The target is a glutaredoxin domain-containing protein.

Target sequence: MKKVTVYSQPDCPPCTVVKAFLQEYKVEYEEKDIKKDKRARDELINKYQSYSTPTVVIGEEIVTGFDLEKLRKLLNL

Starting nanobody, numbered sequentially along the chain: QVQLVESGGGLVQAGGSLRLSCAASGFTFSGRTNGWYRQAPGKQRELVAAIFDDGTIYYADFVKGRFTISRGNAKNTVYLQMNSLSVEDTAVYYCATTSYWSIRESEFQYWGQGTQVTVSS

Computed backbone of the complex, before any changes:
Amino acid sequence: MKKVTVYSQPDCPPCTVVKAFLQEYKVEYEEKDIKKDKRARDELINKYQSYSTPTVVIGEEIVTGFDLEKLRKLLNL
Amino acid sequence: QVQLVESGGGLVQAGGSLRLSCAASGFTFSGRTNGWYRQAPGKQRELVAAIFDDGTIYYADFVKGRFTISRGNAKNTVYLQMNSLSVEDTAVYYCATTSYWSIRESEFQYWGQGTQVTVSS
């Protein structure tokens, strides 16, 4: 099973939508709060070249925003 | 009254420089992401640069080190220093702001009316 990581922030409606989607389909994921965790923020920018929350990392693929169709495809849901 | 007002646009020769300013009134830039967008005739609006509340800065690839975004929170102003301008930089430049840590255009909450930048060859 591919590792799923969600980069998020507080008070973020799109982040809430993405997390709810993952929970509905019982996808295990690690959450990283880029407001509280500078290391996570640096990782998001430098490794994944993303300047947005939410960003979902699935193996080596990324999904930015709340693109649920792309999430469904990458997770085979 | 919440308002963003751009200034500093105008006509400039290729290779020249301009400094754009964006002043906020009715709210503060503290804690926000601020961006500069541009739209050339017949093209989609595109992000030029953004500065986040934590000091993170984003530049579009076409900037190529020519532009610098900065923010003076005490003055509630965001700047875009534009050097080595070319004809392709001709556009209306818009200041925008969001409360989110994001550069997604749809998440920007307040927008200025824009300032024209025209680069002549």

All structures and binding effects described here are computed predictions rather than measurements.

## Variant 1

Binder Trp101, in CDR3, nestles among target Ile34, Arg41, Ile45 and Tyr51 and hydrogen-bonds to Gln9 and Thr53, while binder Glu107 grazes target Pro14. What do Trp101Phe and Glu107Phe do together?

Predicted binding is essentially unchanged, so the starting design remains the parent sequence. Phe101 loses some packing and the bonds to target Thr53, while Phe107 rests against target Cys12 and Pro14. A loss at one site may offset a gain at the other.

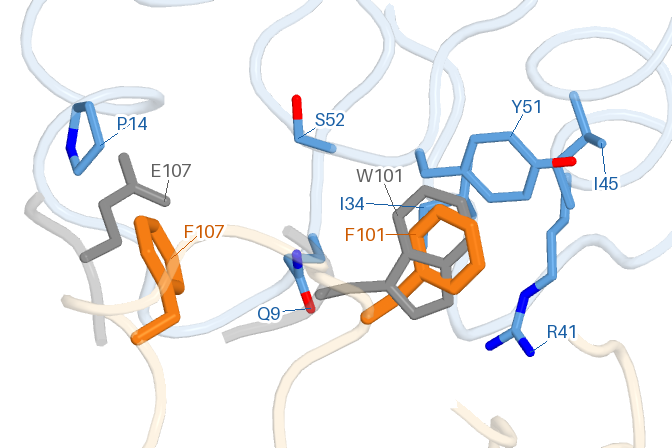
Trp101Phe and Glu107Phe, with old side chains gray, new ones orange, and target residues including Pro14, Ile34 and Tyr51 blue. Only one of the repeated predictions is pictured each time, with dashes for its possible hydrogen bonds; the discussion ignores those that don't recur across predictions.

## Variant 2

Binder Asp54, in CDR2, forms a salt bridge with target Arg41, and binder Ser102 lies against target Ser52. How does Asp54Asn with Ser102Asn fare?

It is predicted to bind worse, and no reliable bound structure emerges. Losing the charge opposite Arg41 or crowding Ser52 could be responsible.

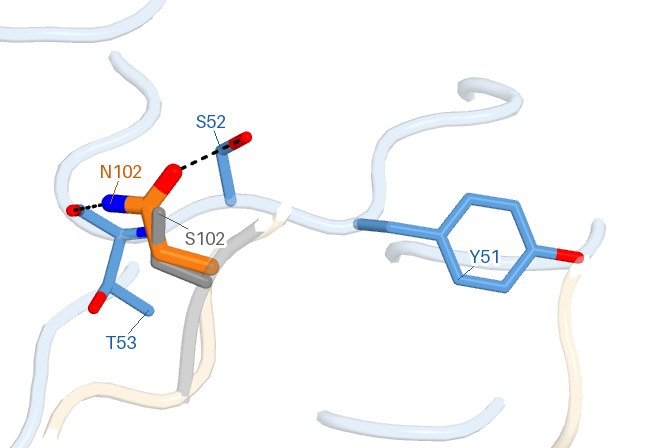
Ser102Asn with target Tyr51, Ser52 and Thr53.

## Variant 3

Binder Tyr58 leans on target Tyr51, and binder Ser102 on target Ser52. What follows from Tyr58Leu and Ser102Arg?

The predicted effect is strongly negative, and the binder's placement becomes uncertain. Leucine removes an aromatic partner for Tyr51 and arginine may be too bulky for the serine's space, but their effects cannot be separated.

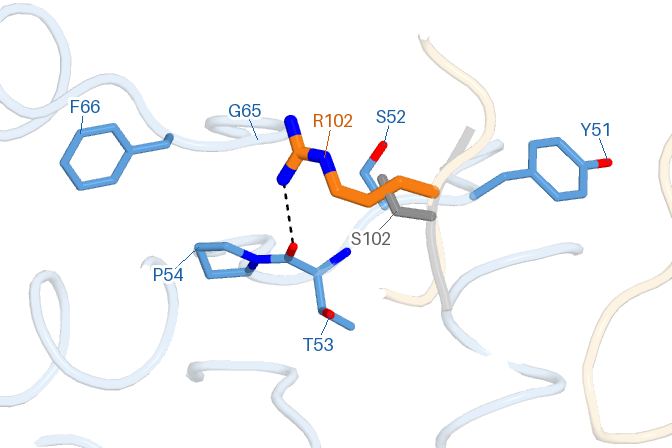
Ser102Arg with target residues including Tyr51, Ser52 and Thr53.

## Variant 4

Binder Arg104, in CDR3, only brushes target Ser52, Thr64 and Gly65. What does Arg104Leu do?

It is expected to enhance affinity and joins the parent sequence. Leu104 settles against target Ser52 and Thr64, suggesting that a compact nonpolar side chain suits this uncharged patch better than a long, charged one.

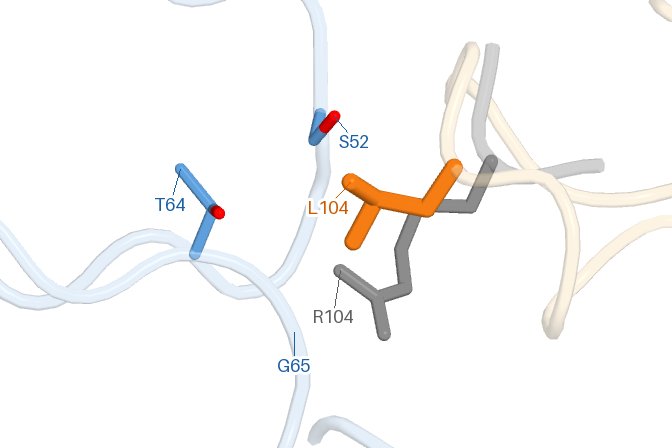
Arg104Leu with target Ser52, Thr64 and Gly65.

## Variant 5

In CDR2, binder Asp53 makes a salt bridge to target Lys35, while binder Ile57 hardly reaches target Tyr51. What happens with Asp53Gln and Ile57Val?

This variant is a much poorer predicted binder. Gln53 finds no lasting partner, Val57 stays peripheral, and binder Trp101 loses its hydrogen bonds to target Thr53. Giving up the salt bridge without a replacement contact is a plausible cause, though valine may contribute.

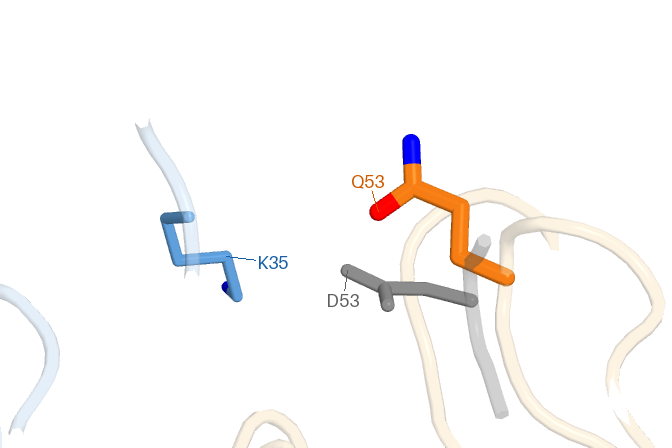
Asp53Gln with target Lys35.

## Variant 6

Binder Phe52 sits against target Tyr51, and binder Asp54 pairs with target Arg41. What is the effect of Phe52Glu plus Asp54Asn?

The pair is predicted to diminish binding sharply, leaving no dependable model of the complex. Removing both an aromatic contact and a charge pair probably deprives CDR2 of much of its grip.

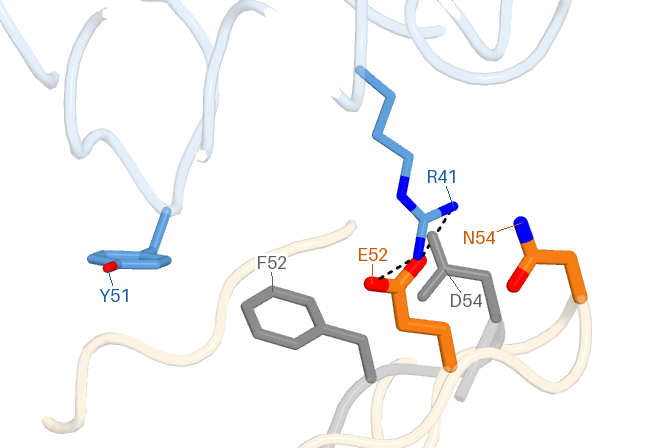
Phe52Glu and Asp54Asn with target Arg41 and Tyr51.

## Variant 7

Binder Ile103 meets target Tyr51 through packing and a backbone hydrogen bond, while binder Glu107 skims target Pro14, Thr53, Pro54 and Gly65. How do Ile103Thr and Glu107Asp perform?

They are expected to reduce affinity. Thr103 keeps both interactions and Asp107 grazes only Thr53, but binder Trp101 loses a bond to target Thr53 and binder Leu104 leaves target Thr64. The smaller, polar replacements may seat CDR3 less firmly.

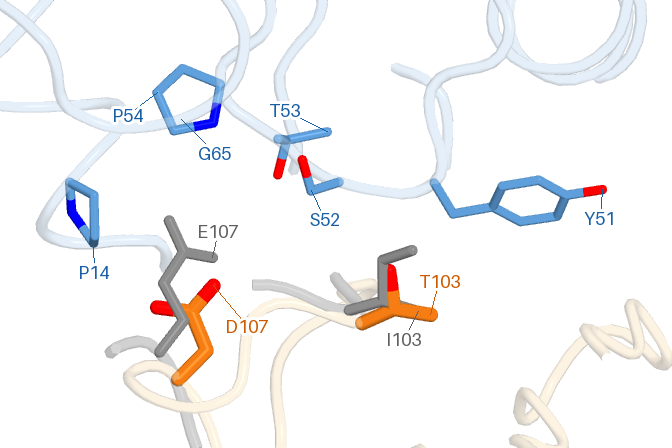
Ile103Thr and Glu107Asp with target residues including Pro14, Tyr51 and Thr53.

## Variant 8

Binder Thr56, in CDR2, touches target Tyr51. What comes of Thr56Ile?

The result is a better predicted binder and becomes the parent sequence. Ile56 reaches target Arg41 and Ile45 as well as Tyr51. Its extra hydrocarbon likely complements Ile45 and the nonpolar stem of Arg41 better than a hydroxyl does.

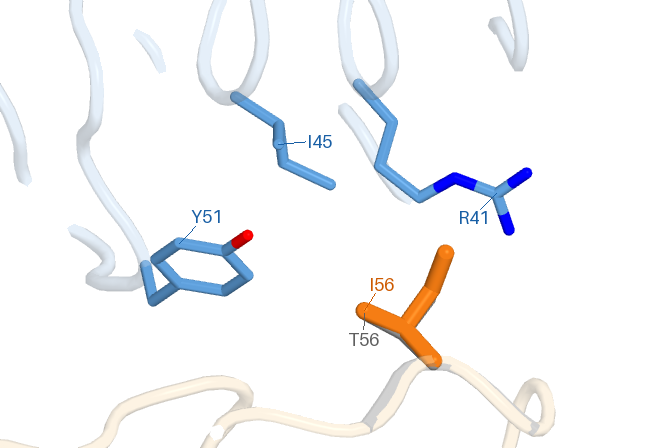
Thr56Ile with target Arg41, Ile45 and Tyr51.

## Variant 9

Binder Trp101 fills the space among target Ile34, Arg41, Ile45 and Tyr51, and its neighbor Ser102 touches target Ser52. What do Trp101Leu and Ser102Ile bring?

The variant is predicted to bind far worse and cannot be placed reliably on the target. Leucine probably covers too little of the tryptophan's site, and branched isoleucine may crowd the loop. Either could account for the result.

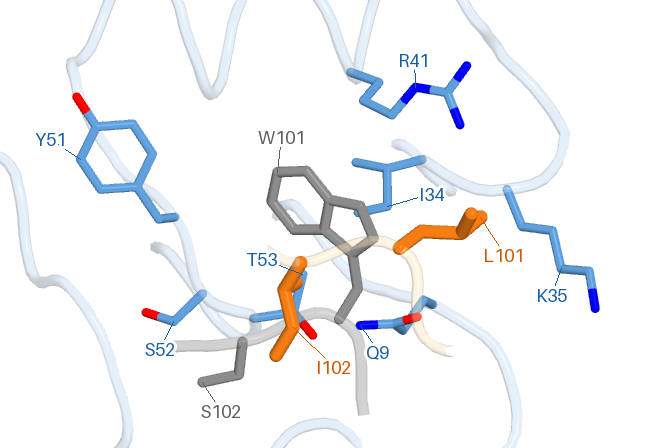
Trp101Leu and Ser102Ile with target residues including Ile34, Arg41, Tyr51 and Ser52.

## Variant 10

Binder Ile56 contacts target Arg41, Ile45 and Tyr51. How does Ile56Asn compare?

The predicted effect is negative, so isoleucine stays. Asn56 makes only glancing contact with Arg41 and Ile45. Since asparagine is similar in size but polar, this supports a preference for nonpolar surface here.

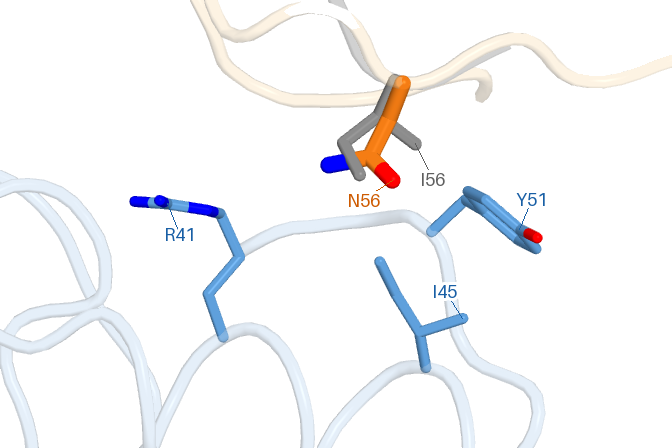
Ile56Asn with target Arg41, Ile45 and Tyr51.

## Variant 11

The ring of binder Phe52 rests on target Tyr51. What happens when Phe52Trp enlarges it?

The substitution is expected to reduce affinity. Trp52 still meets Tyr51, but the salt bridge from binder Asp53 to target Lys35 disappears, perhaps because the larger ring shifts its neighbor.

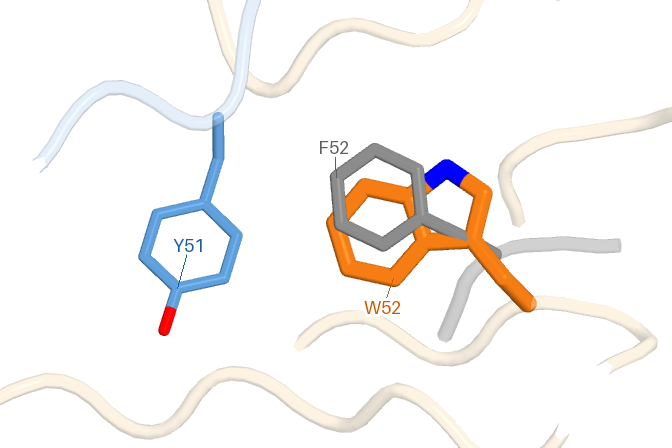
Phe52Trp with target Tyr51.

## Variant 12

Binder Phe52 contacts target Tyr51, whereas binder Ile57 has no consistent target partner. How does Phe52Ile with Ile57Asn turn out?

It is a poorer predicted binder. Ile52 still touches Tyr51 and Asn57 remains unengaged. Contacts shift elsewhere: binder Ser99 gains a hydrogen bond to target Asp11, while binder Trp101 loses one to target Thr53. Either substitution may alter how the loops sit.

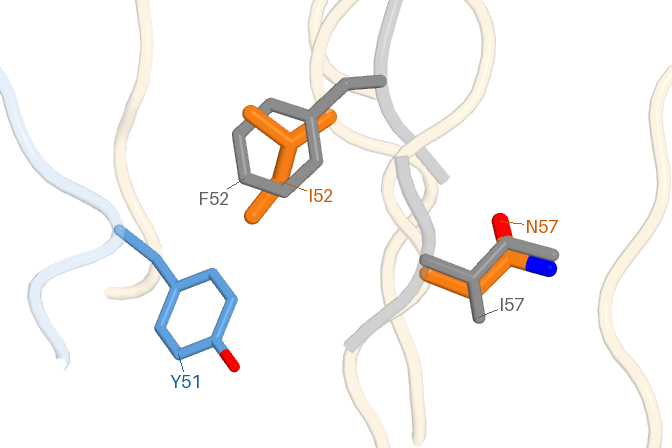
Phe52Ile and Ile57Asn with target Tyr51.

## Variant 13

Binder Ile103 lies against target Tyr51, and their backbones share a hydrogen bond. What does Ile103Arg do?

It is predicted to diminish binding greatly. Arg103 retains both interactions, although binder Trp101 loses a bond to target Thr53. The contacts hardly explain so large an effect, which may reflect the cost of partly burying a charge.

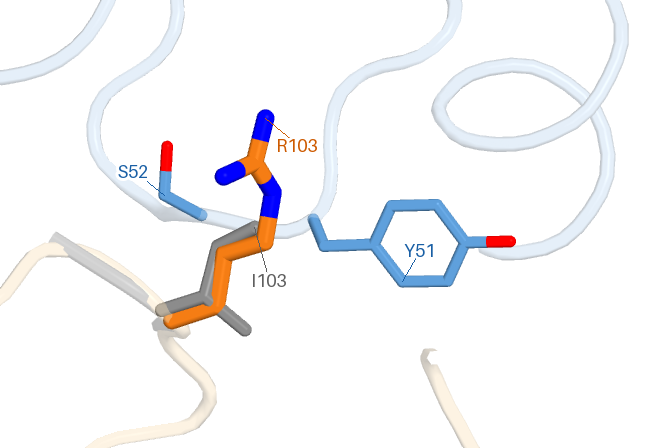
Ile103Arg with target Tyr51 and Ser52.

## Variant 14

Phe52Tyr adds a hydroxyl to a binder ring that rests on target Tyr51. What is the consequence?

The variant is predicted to bind worse. Tyr52 trades packing for a hydrogen bond to the Tyr51 backbone, and binder Ile103 loses its own backbone bond there. Despite new bonds from CDR3 to target Ser52, the hydroxyl seems to disrupt a more favorable arrangement.

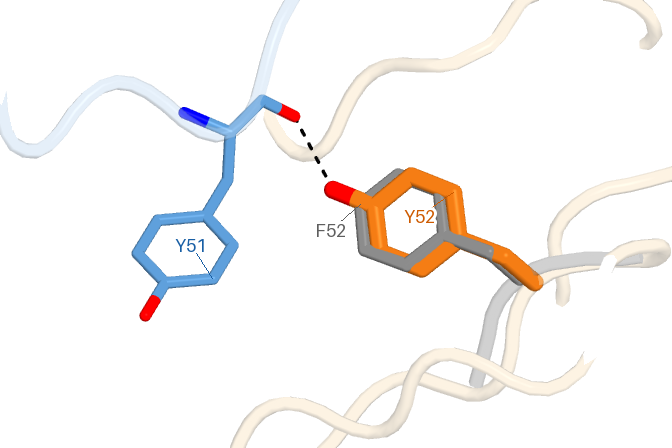
Phe52Tyr with target Tyr51.

## Variant 15

Binder Asp53 pairs with target Lys35, and binder Glu107 sits loosely by target Pro14 and Pro54. What results from Asp53Tyr and Glu107Met?

Together they are predicted to boost binding, and both enter the parent sequence. Tyr53 lies against target Lys35 and Gln9 and hydrogen-bonds to Gln9, while Met107 contacts target Pro14 and Phe66. Tyrosine may compensate for the lost salt bridge, and methionine likely suits the nonpolar patch, but neither can be credited alone.

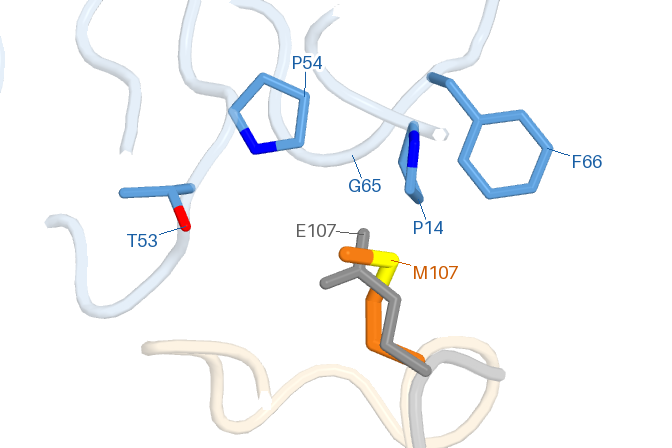
Glu107Met with target residues including Pro14, Pro54 and Phe66.

## Variant 16

Binder Ile103 presents a nonpolar side chain to target Tyr51. How does Ile103Gln fare?

The predicted effect is strongly negative, with no trustworthy bound arrangement. Glutamine is uncharged, so together with the threonine and arginine variants this suggests that the site disfavors polar side chains generally.

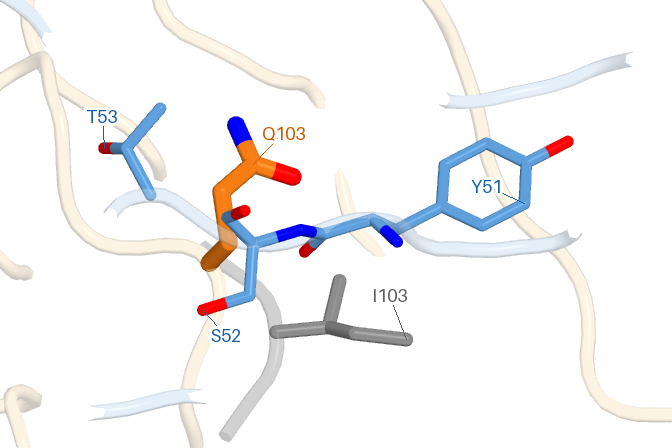
Ile103Gln laid onto the earlier design's pose, with target Tyr51, Ser52 and Thr53.

## Variant 17

Binder Met107 touches target Pro14 and Phe66. What does Met107Phe do?

Predicted affinity is about the same, and methionine is retained. Phe107 keeps those partners and adds target Pro54 and Gly65, while binder Tyr100 loses contact with target Gln9. The patch appears to accept either hydrophobic side chain without rewarding the wider coverage.

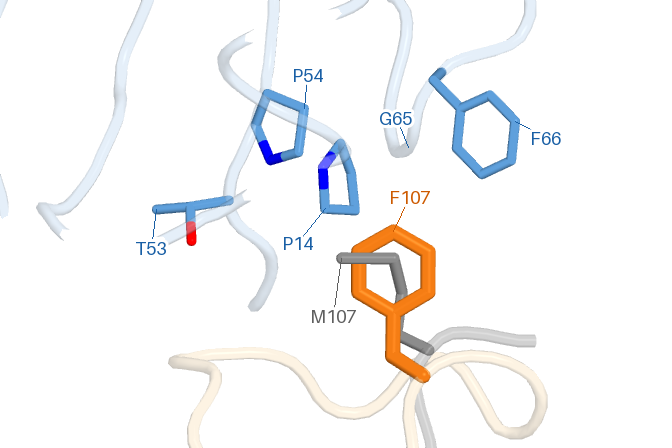
Met107Phe with target residues including Pro14, Pro54, Gly65 and Phe66.

## Variant 18

Binder Leu104 rests against target Ser52 and Thr64. What happens when Leu104Arg restores the original residue?

The reversal is expected to reduce affinity, even though Arg104 keeps those contacts, reaches target Gly65 and hydrogen-bonds to Thr64. Stripping water from a charged group and immobilizing a flexible chain may cost more than these contacts return.

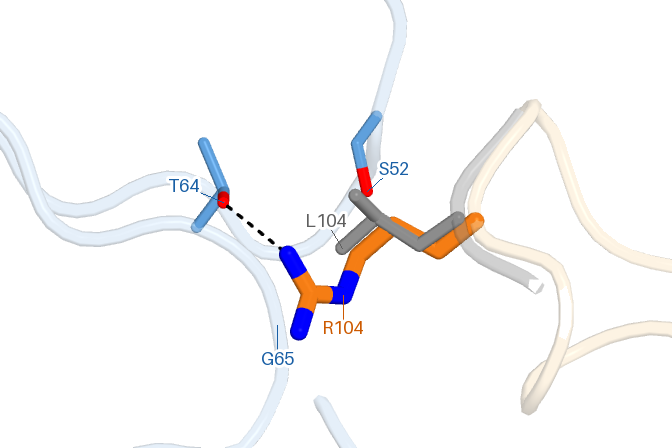
Leu104Arg with target Ser52, Thr64 and Gly65.

## Variant 19

Binder Asp54 forms a salt bridge with target Arg41. What is the effect of lengthening it through Asp54Glu?

The variant is predicted to bind far worse. Glu54 keeps the bridge and lies against Arg41, but binder Tyr53 loses target Gln9 and binder Met107 loses target Phe66. Accommodating the extra methylene may shift the binder away from these partners.

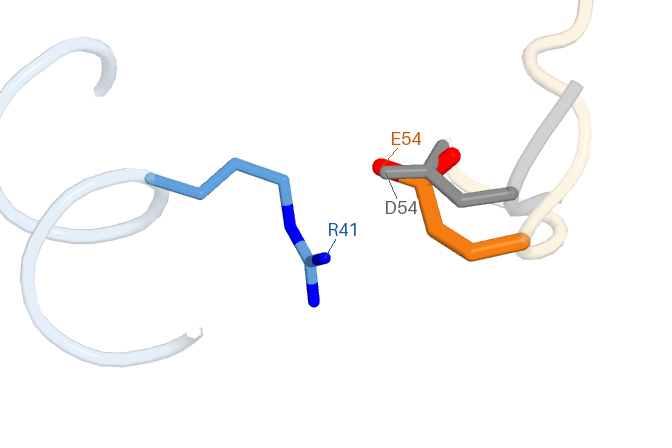
Asp54Glu with target Arg41.

## What the predictions favor

The best design carries Asp53Tyr, Thr56Ile, Arg104Leu and Glu107Met, and is predicted to bind far better than the starting nanobody.

Final sequence: QVQLVESGGGLVQAGGSLRLSCAASGFTFSGRTNGWYRQAPGKQRELVAAIFYDGIIYYADFVKGRFTISRGNAKNTVYLQMNSLSVEDTAVYYCATTSYWSILESMFQYWGQGTQVTVSS

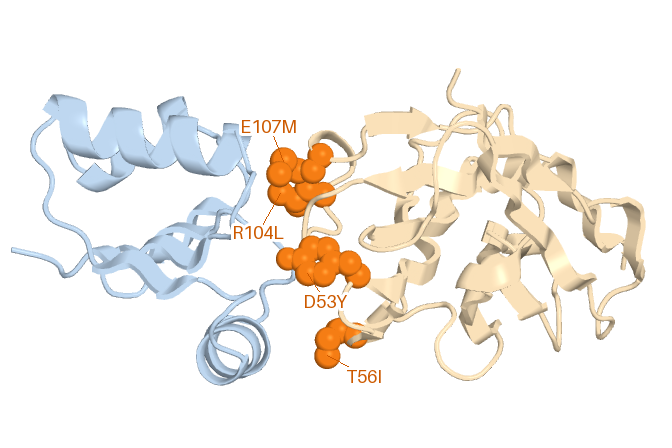
The final complex, with the target pale blue, the binder pale orange and side chains that differ from the start as orange spheres.

The modeled interface centers on target Tyr51, surrounded by binder Phe52, Tyr58, Trp101 and Ile103. The predictions favor a large aromatic at binder position 101, nonpolar isoleucine at 103 and phenylalanine specifically at 52. Small Ser102 and aromatic Tyr58 seem worth keeping, although they are only replaced alongside other residues.

Around this core, the predictions favor hydrophobic binder side chains: isoleucine at 56 by target Arg41, leucine at 104 by target Ser52 and Thr64, and methionine or phenylalanine at 107 by target Pro14 and Phe66. In that setting, binder Tyr53 suits target Gln9 and Lys35, while short, acidic Asp54 pairs with target Arg41. The changes to avoid are polar residues at binder positions 56 and 103, arginine at 104, a larger ring at 52 and a longer acid at 54.